The target is the MG10 domain-containing protein of a bacterial alpha-2-macroglobulin from Prevotellaceae, and the sequence used here may be just one domain of it. Its binding site is a patch of strands and adjoining loops, with aromatic side chains set among polar and charged ones.

Target sequence: MRRVIVPAESQGRGKAQAKVGEKVKVTLIITADRDYDFVKIVDKRAACLEPVNQLSGYQWGMECYVSPKDNTTNFYFNRLSKGKHFVEMEYYVDRKGDYQSGSCTAECTYSPEFGGRTEAYKMTVNN

The starting design is a 64-residue helical minibinder: PSLYDYEEVRPIIFFFLYNMVKRGKPYSAAMFKRMFDTEFSEEEIQRIVDEVLKEVEAQLAAEQ

Folding the sequences together gives this model.
């Protein structure tokens, strides 16, 4: 599993820079080695990121239910087929400062051996 | 638990339970309790599951 931020420019070292009010896209890249059912993904986002869409709901293009929360964005899949999946979420950058995210983690209810996590990223936000 | 916690949790339980029932997969209130970061007790989750299960079964019957 990988987490990529666009268009907040980074040098590919897990650090991004952005300006207050800028809109950024966070992409989760999930590689499944087989089919999995009932997968939960928790993205512990940097505190400066506020979801553009605050409403929970099913996202047809990603085939998952998205639940934005105060400090995380949660993604629920009935099925995650073998292969590579791209899950994207847009955020406004709302506060200047230096921030570090939590991990993004994946769990599967029926297959406790399934799991994944990302490294944290750092984000510097200027006016 | 607040009304907002209920409104957040219930659609996700429906989202999963519909497929679990349709595909004959096992489920329990304990499984859903572990899945959610919520103040609902397992007993409260069980009540929600019971409500949703009625709706799921009615929808599956209508799809025949």
């Amino acid at each position: 599993m990988r987490r990529v931020i666009v268009p907040a420019e980074s040098q590919g070292r897990g650090k991004a820079q952005a300006k207050v009010g800028e809109k950024v896209k966070v992409t989760l890249i999930i590689t499944a080695d087989r089919d999995y059912d009932f997968v939960k993904i928790v993205d512990k986002r940097a505190a400066c990121l506020e979801p553009v869409n605050q409403l929970s709901g099913y996202q047809w293009g990603m085939e998952c239910y998205v639940s934005p929360k105060d400090n995380t964005t949660n993604f629920y899949f009935n099925r995650l087929s073998k292969g590579k999946h791209f899950v994207e979420m847009e955020y406004y950058v709302d506060r200047k400062g230096d921030y570090q995210s939590g991990s993004c983690t994946a769990e599967c209810t029926y297959s406790p051996e399934f799991g994944g996590r990302t490294e944290a990223y750092k984000m510097t936000v200027n006016n | 638990p607040s009304l907002y916690d209920y409104e957040e949790v219930r659609p996700i339980i429906f989202f999963f339970l519909y497929n679990m029932v349709k595909r004959g997969k096992p489920y329990s209130a304990a499984m859903f309790k572990r899945m959610f970061d919520t103040e609902f007790s397992e007993e409260e989750i069980q009540r929600i599951v019971d409500e949703v299960l009625k709706e799921v079964e009615a929808q599956l019957a209508a799809e025949q």

The binder's first helix lies across the target's Tyr58, Tyr65, Tyr76, Phe77, Asn78 and Phe38. The following loop and second helix reach the target's Asp37, Lys40, Thr109 and Tyr110. Each mutant is made from, and compared with, the best design so far, called the template. All structures here are models, so every effect on binding is a prediction rather than a measurement.

## Mutant 1: M35V

M35V, in the second helix, leaves predicted affinity about the same. Valine loses methionine's packing on the target's Tyr76 but keeps the backbone hydrogen bond to Lys40, suggesting that the side-chain contact matters little. The template keeps methionine.

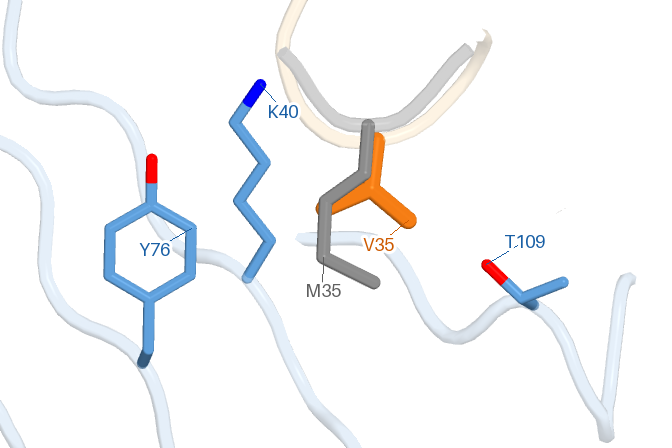
M35V beside the target's Lys40, Tyr76 and Thr109, with the old side chain gray, the new one orange and target residues blue. Only one of the repeated predictions is pictured each time, with dashes for its possible hydrogen bonds; the discussion ignores those that don't recur across predictions.

## Mutant 2: D37A

D37A, in a binder loop, is expected to enhance affinity. Neither side chain makes steady contact with the target, so the effect is probably indirect. Elsewhere, binder Arg23 gains hydrogen bonds to the target's Asn78, while binder Phe15 and Phe16 lose contacts with it. This becomes the template.

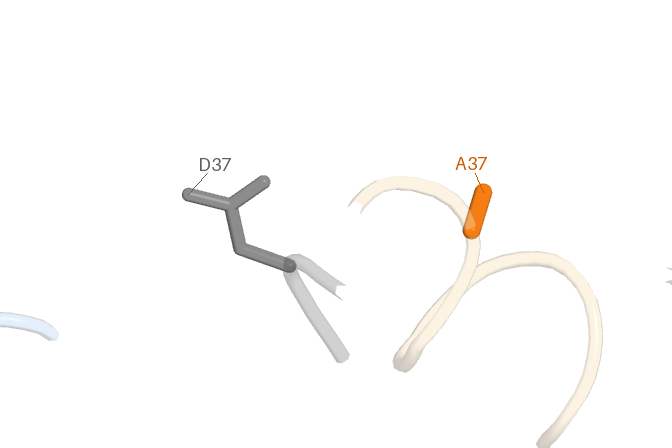
D37A, with the old binder laid onto the new pose and no target residue close enough to draw.

## Mutant 3: R23N

With R23N, in the first helix, the modelled interface deteriorates sharply. Despite lying near the target's like-charged Arg79, arginine forms a salt bridge with the target's Asp37 and hydrogen bonds with Asn78. Short, neutral asparagine probably cannot replace these links, though the mutant's placement is too uncertain to read its contacts.

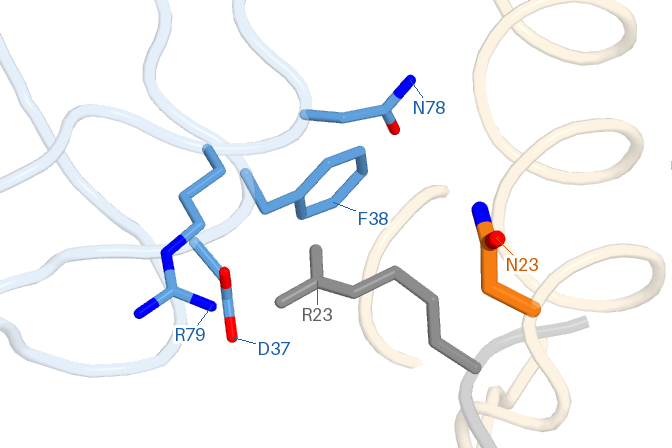
R23N with the target's Asp37, Phe38, Asn78 and Arg79.

## Mutant 4: K25L

K25L is expected to reduce affinity. This loop lysine pairs with the target's Asp37 and lies against Phe38 and Tyr110, whereas leucine keeps only Phe38. Binder Asn19 and Arg23 also lose their hydrogen bonds to the target's Asn78. A greasy side chain alone seems insufficient here.

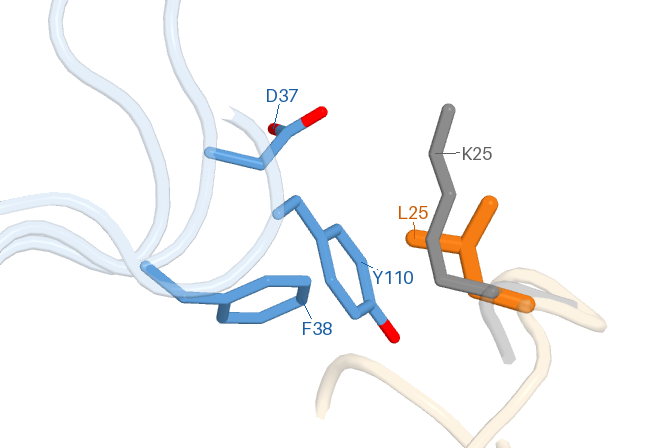
K25L with the target's Asp37, Phe38 and Tyr110.

## Mutant 5: F16W and E39D

The modelled interface improves when F16W and E39D are made together. In the first helix, tryptophan keeps phenylalanine's contacts with the target's Phe38 and Tyr76, extends to Val39 and Lys40, and hydrogen bonds to the backbone of Phe77. Binder Asp39, in a loop, preserves glutamate's salt bridge to the target's Lys69. The larger ring and its NH group offer a plausible explanation, but neither change is tested alone. Both enter the template.

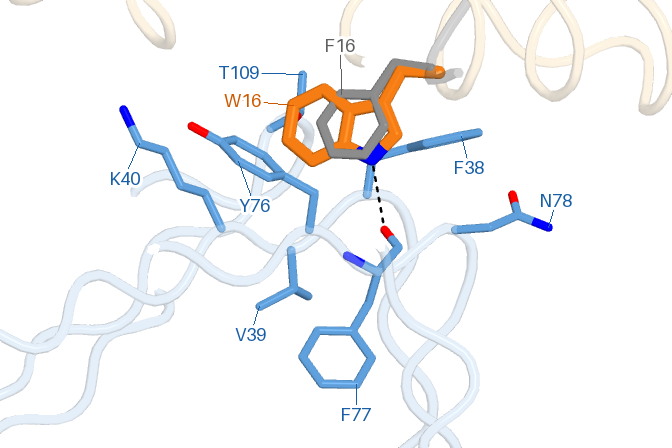
F16W with the target's Phe38, Val39, Lys40, Tyr76, Phe77, Asn78 and Thr109.

## Mutant 6: K25A

Predicted affinity falls with K25A. Alanine merely grazes the target's Tyr110, giving up the Asp37 salt bridge and Phe38 packing, and the binder's hydrogen bonds to Asn78 again disappear. Both replacements at this position suggest that lysine's reach and charge are useful.

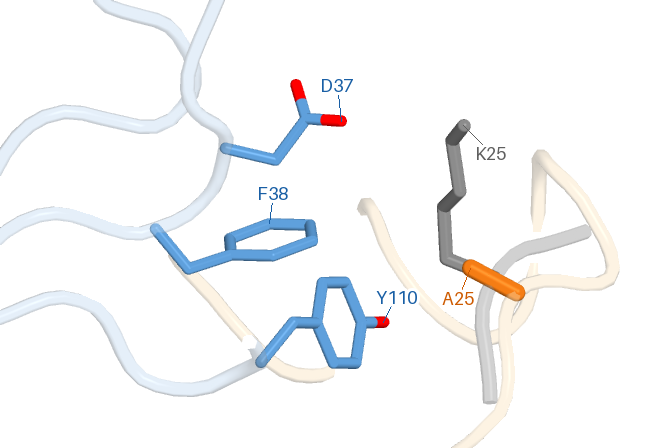
K25A with the target's Asp37, Phe38 and Tyr110.

## Mutant 7: W16H

W16H is expected to reduce affinity greatly. Histidine keeps the target's Phe38 and hydrogen bonds to Asn78, but loses Val39, Lys40, Tyr76 and the bond to Phe77, and the binder shifts. A smaller, more polar ring apparently fills this space poorly.

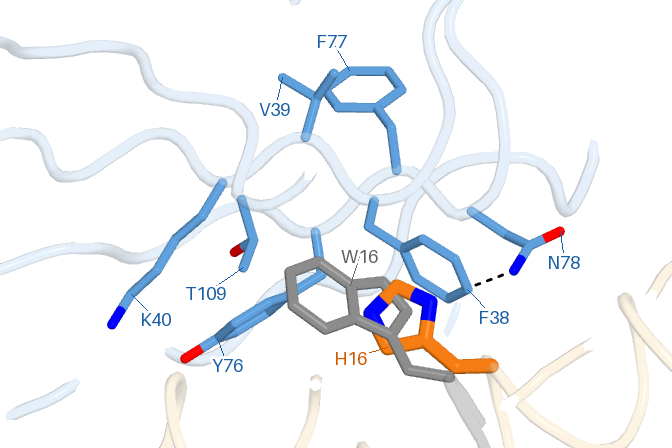
W16H with the target's Phe38, Val39, Lys40, Tyr76, Phe77, Asn78 and Thr109.

## Mutant 8: P11W

The modelled interface deteriorates markedly with P11W, in the first helix. Like proline, tryptophan rests on the target's Tyr65, but binder Phe15 loses that tyrosine and binder Trp16 loses the target's Lys40. The extra bulk may unseat the helix, despite new contacts nearer the N-terminus.

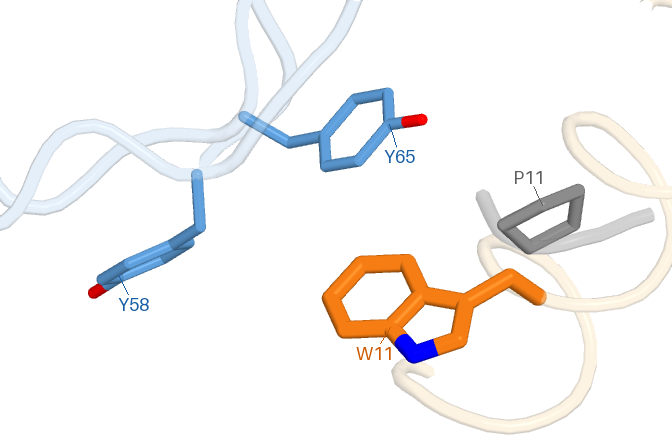
P11W with the target's Tyr58 and Tyr65.

## Mutant 9: I12M

I12M brings a large drop in predicted affinity. Both side chains sit against the target's Tyr65 and Tyr76, so local contacts do not explain it. Binder Arg34 and Phe36 lose their contacts with the target's Thr109 and Tyr76, respectively. Perhaps branched isoleucine holds the first helix more firmly than flexible methionine.

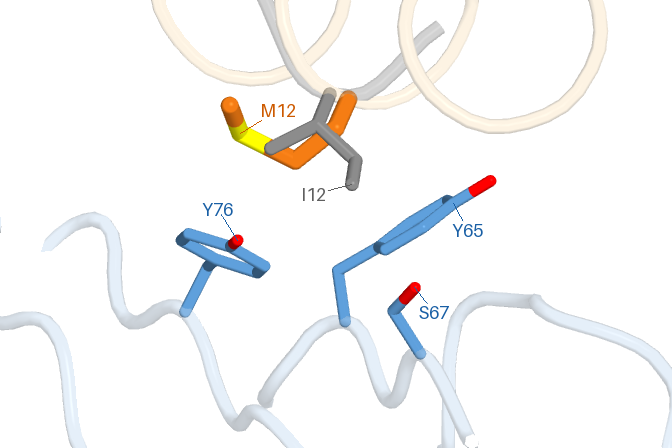
I12M with the target's Tyr65, Ser67 and Tyr76.

## Mutant 10: N19T

N19T, also in the first helix, is expected to reduce affinity substantially. Threonine still touches the target's Phe38 but loses asparagine's packing and hydrogen bond with Asn78. Binder Trp16 also loses its bond to the target's Phe77. The amide probably has a reach and geometry that threonine's hydroxyl lacks.

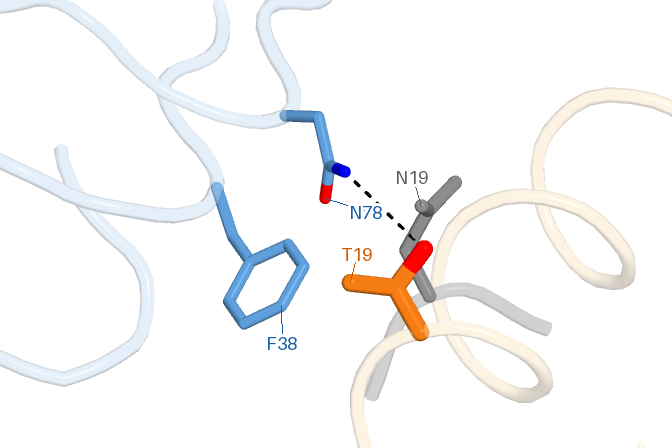
N19T with the target's Phe38 and Asn78.

## Mutant 11: F15I

After F15I, the modelled interface deteriorates severely. Phenylalanine spreads from the first helix across the target's Tyr58, Tyr65, Tyr76 and Asn78, while isoleucine only brushes Asn78. This tyrosine cluster seems to need a broad, flat ring, which hydrophobicity alone cannot replace.

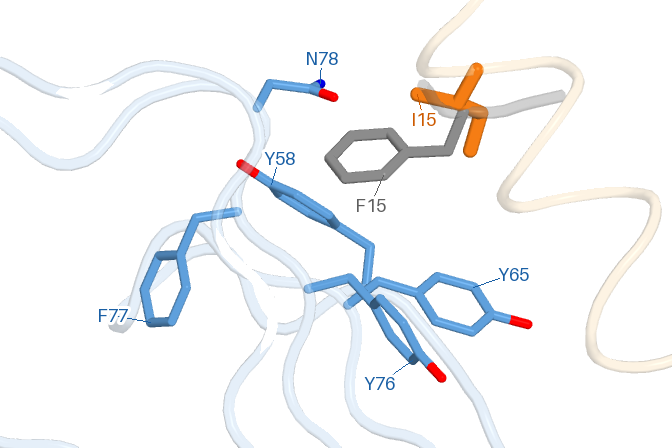
F15I with the target's Tyr58, Tyr65, Tyr76, Phe77 and Asn78.

## Mutant 12: M31F

M31F, in the second helix, is expected to reduce affinity. Either side chain contacts the target's Thr109 and Tyr110, but binder Lys25 now loses the target's Tyr110 and binder Arg23 its bonds to Asn78. The rigid ring may disturb neighbors that methionine accommodates.

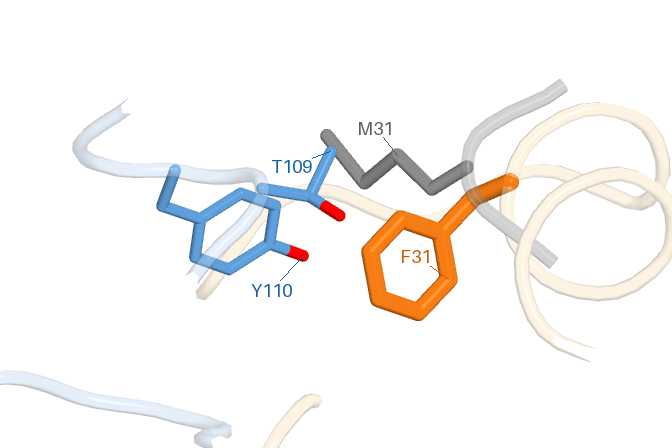
M31F with the target's Thr109 and Tyr110.

## Mutant 13: D5T

With D5T, in the N-terminal loop, the modelled interface improves. Neither residue touches the target steadily, but binder Ser2 now meets the target's Asp70, and binder Tyr4 engages Ser67 and Lys69 on the target. Removing the charge may help the tail settle, although some contacts elsewhere are lost. The change is carried forward.

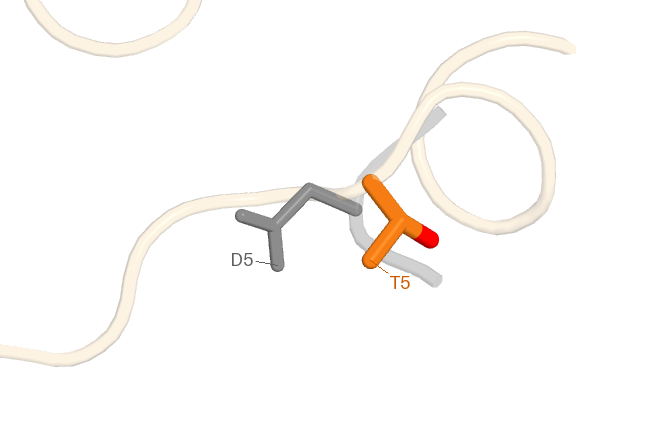
D5T, with no target residue close enough to draw.

## Mutant 14: I13F

I13F, in the first helix, is expected to reduce affinity steeply. Neither side chain has a lasting target contact, so the cause is unclear. Binder Phe15 loses contact with the target's Met62 and Glu63, possibly because the larger ring alters the binder's own packing.

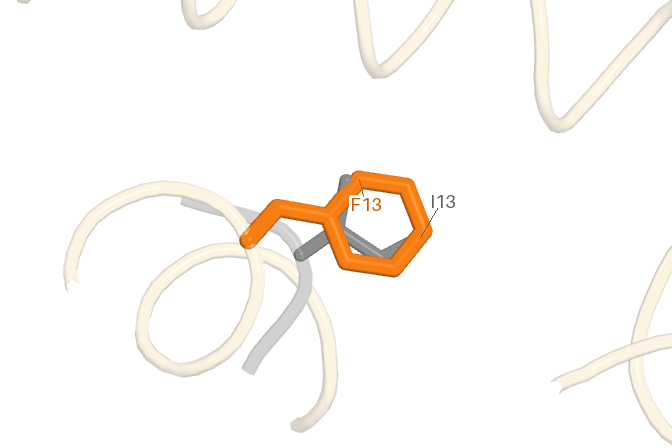
I13F, with no target residue close enough to draw.

## Mutant 15: F36A

The modelled interface deteriorates strongly with F36A. This loop phenylalanine only skims the target's Tyr76, and alanine makes no steady contact. So small a loss hardly explains the outcome, and the ring may also support the binder's fold.

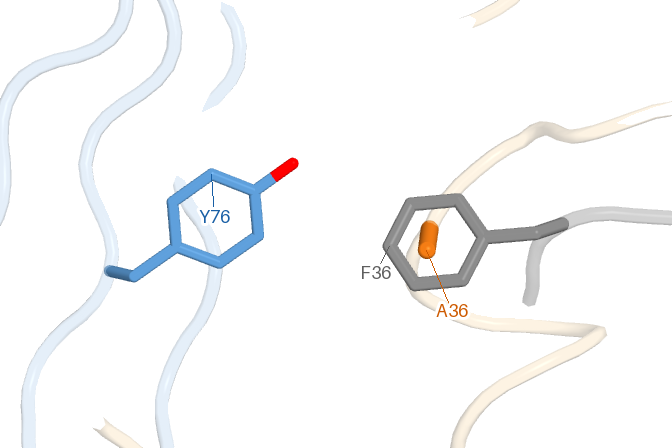
F36A with the target's Tyr76.

## Mutant 16: L3K and W16M

Together, L3K and W16M are expected to reduce affinity considerably. Binder Lys3 makes a backbone hydrogen bond to the target's Lys69, which leucine hardly touches. Binder Met16 lies against the target's Phe38, Phe77 and Asn78, but loses Val39, Lys40, Tyr76 and tryptophan's hydrogen bond. That resembles W16H, though the blame cannot be assigned to either change alone.

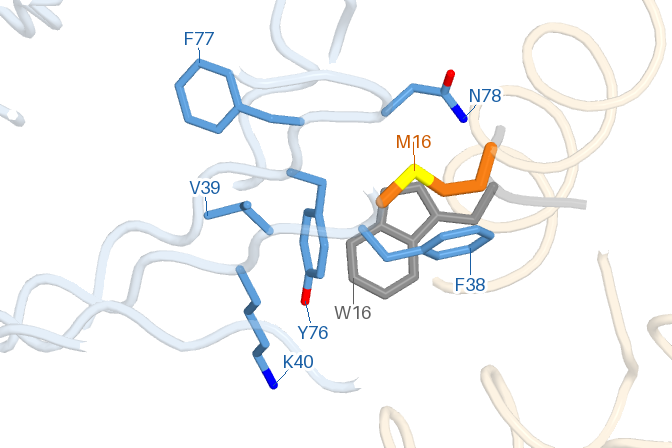
W16M with the target's Phe38, Val39, Lys40, Tyr76, Phe77 and Asn78.

## Mutant 17: V49I

V49I, in the third helix, is expected to enhance affinity. Neither residue contacts the target steadily, so the slightly larger side chain may act through internal packing. Binder Met35 gains contacts with the target's Lys40 and Glu107, while binder Phe15 loses Met62 and Glu63 on the target. This becomes the template.

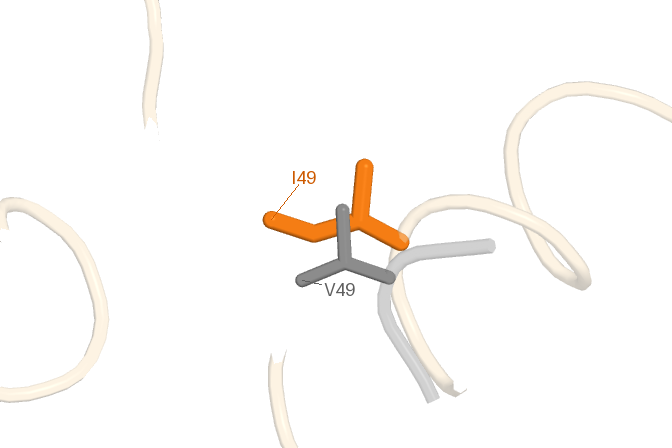
V49I, with no target residue close enough to draw.

## The final design

The best design overall carries D5T, F16W, D37A, E39D and V49I. Its modelled interface is confidently placed and far better than the starting one.

Final sequence: PSLYTYEEVRPIIFFWLYNMVKRGKPYSAAMFKRMFATDFSEEEIQRIIDEVLKEVEAQLAAEQ

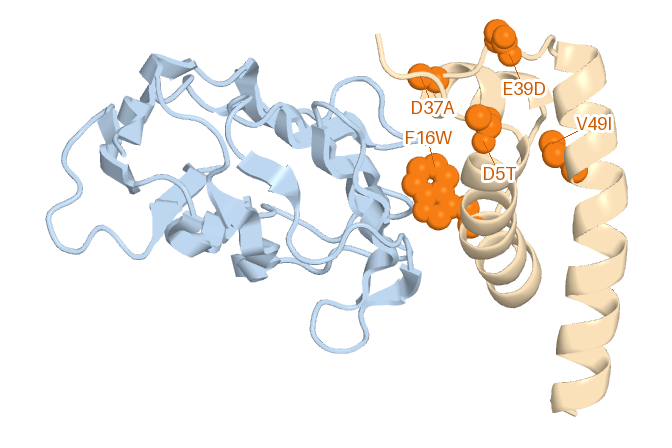
The whole final complex, with the target pale blue, the binder pale orange and side chains that differ from the start as orange spheres.

## What this target wants

The predictions favor a helix with broad aromatic side chains at its center: Phe15 on the target's tyrosine cluster, and Trp16, introduced alongside E39D, between the target's Phe38 and Tyr76. Beside them, compact Pro11 and branched Ile12 suit the target's Tyr65. At the polar edge, the models prefer binder Asn19 and Arg23 for hydrogen bonds to the target's Asn78, and long, positive Arg23 and Lys25 for the target's Asp37. Flexible binder Met31 suits the target's Thr109 and Tyr110.

Away from the main contacts, the predictions favor threonine at binder position 5 and alanine at 37 over aspartate, along with isoleucine at 49. They argue against shrinking the aromatics at 15, 16 or 36, shortening the polar side chains at 19, 23 or 25, and putting bulky rings at 11, 13 or 31.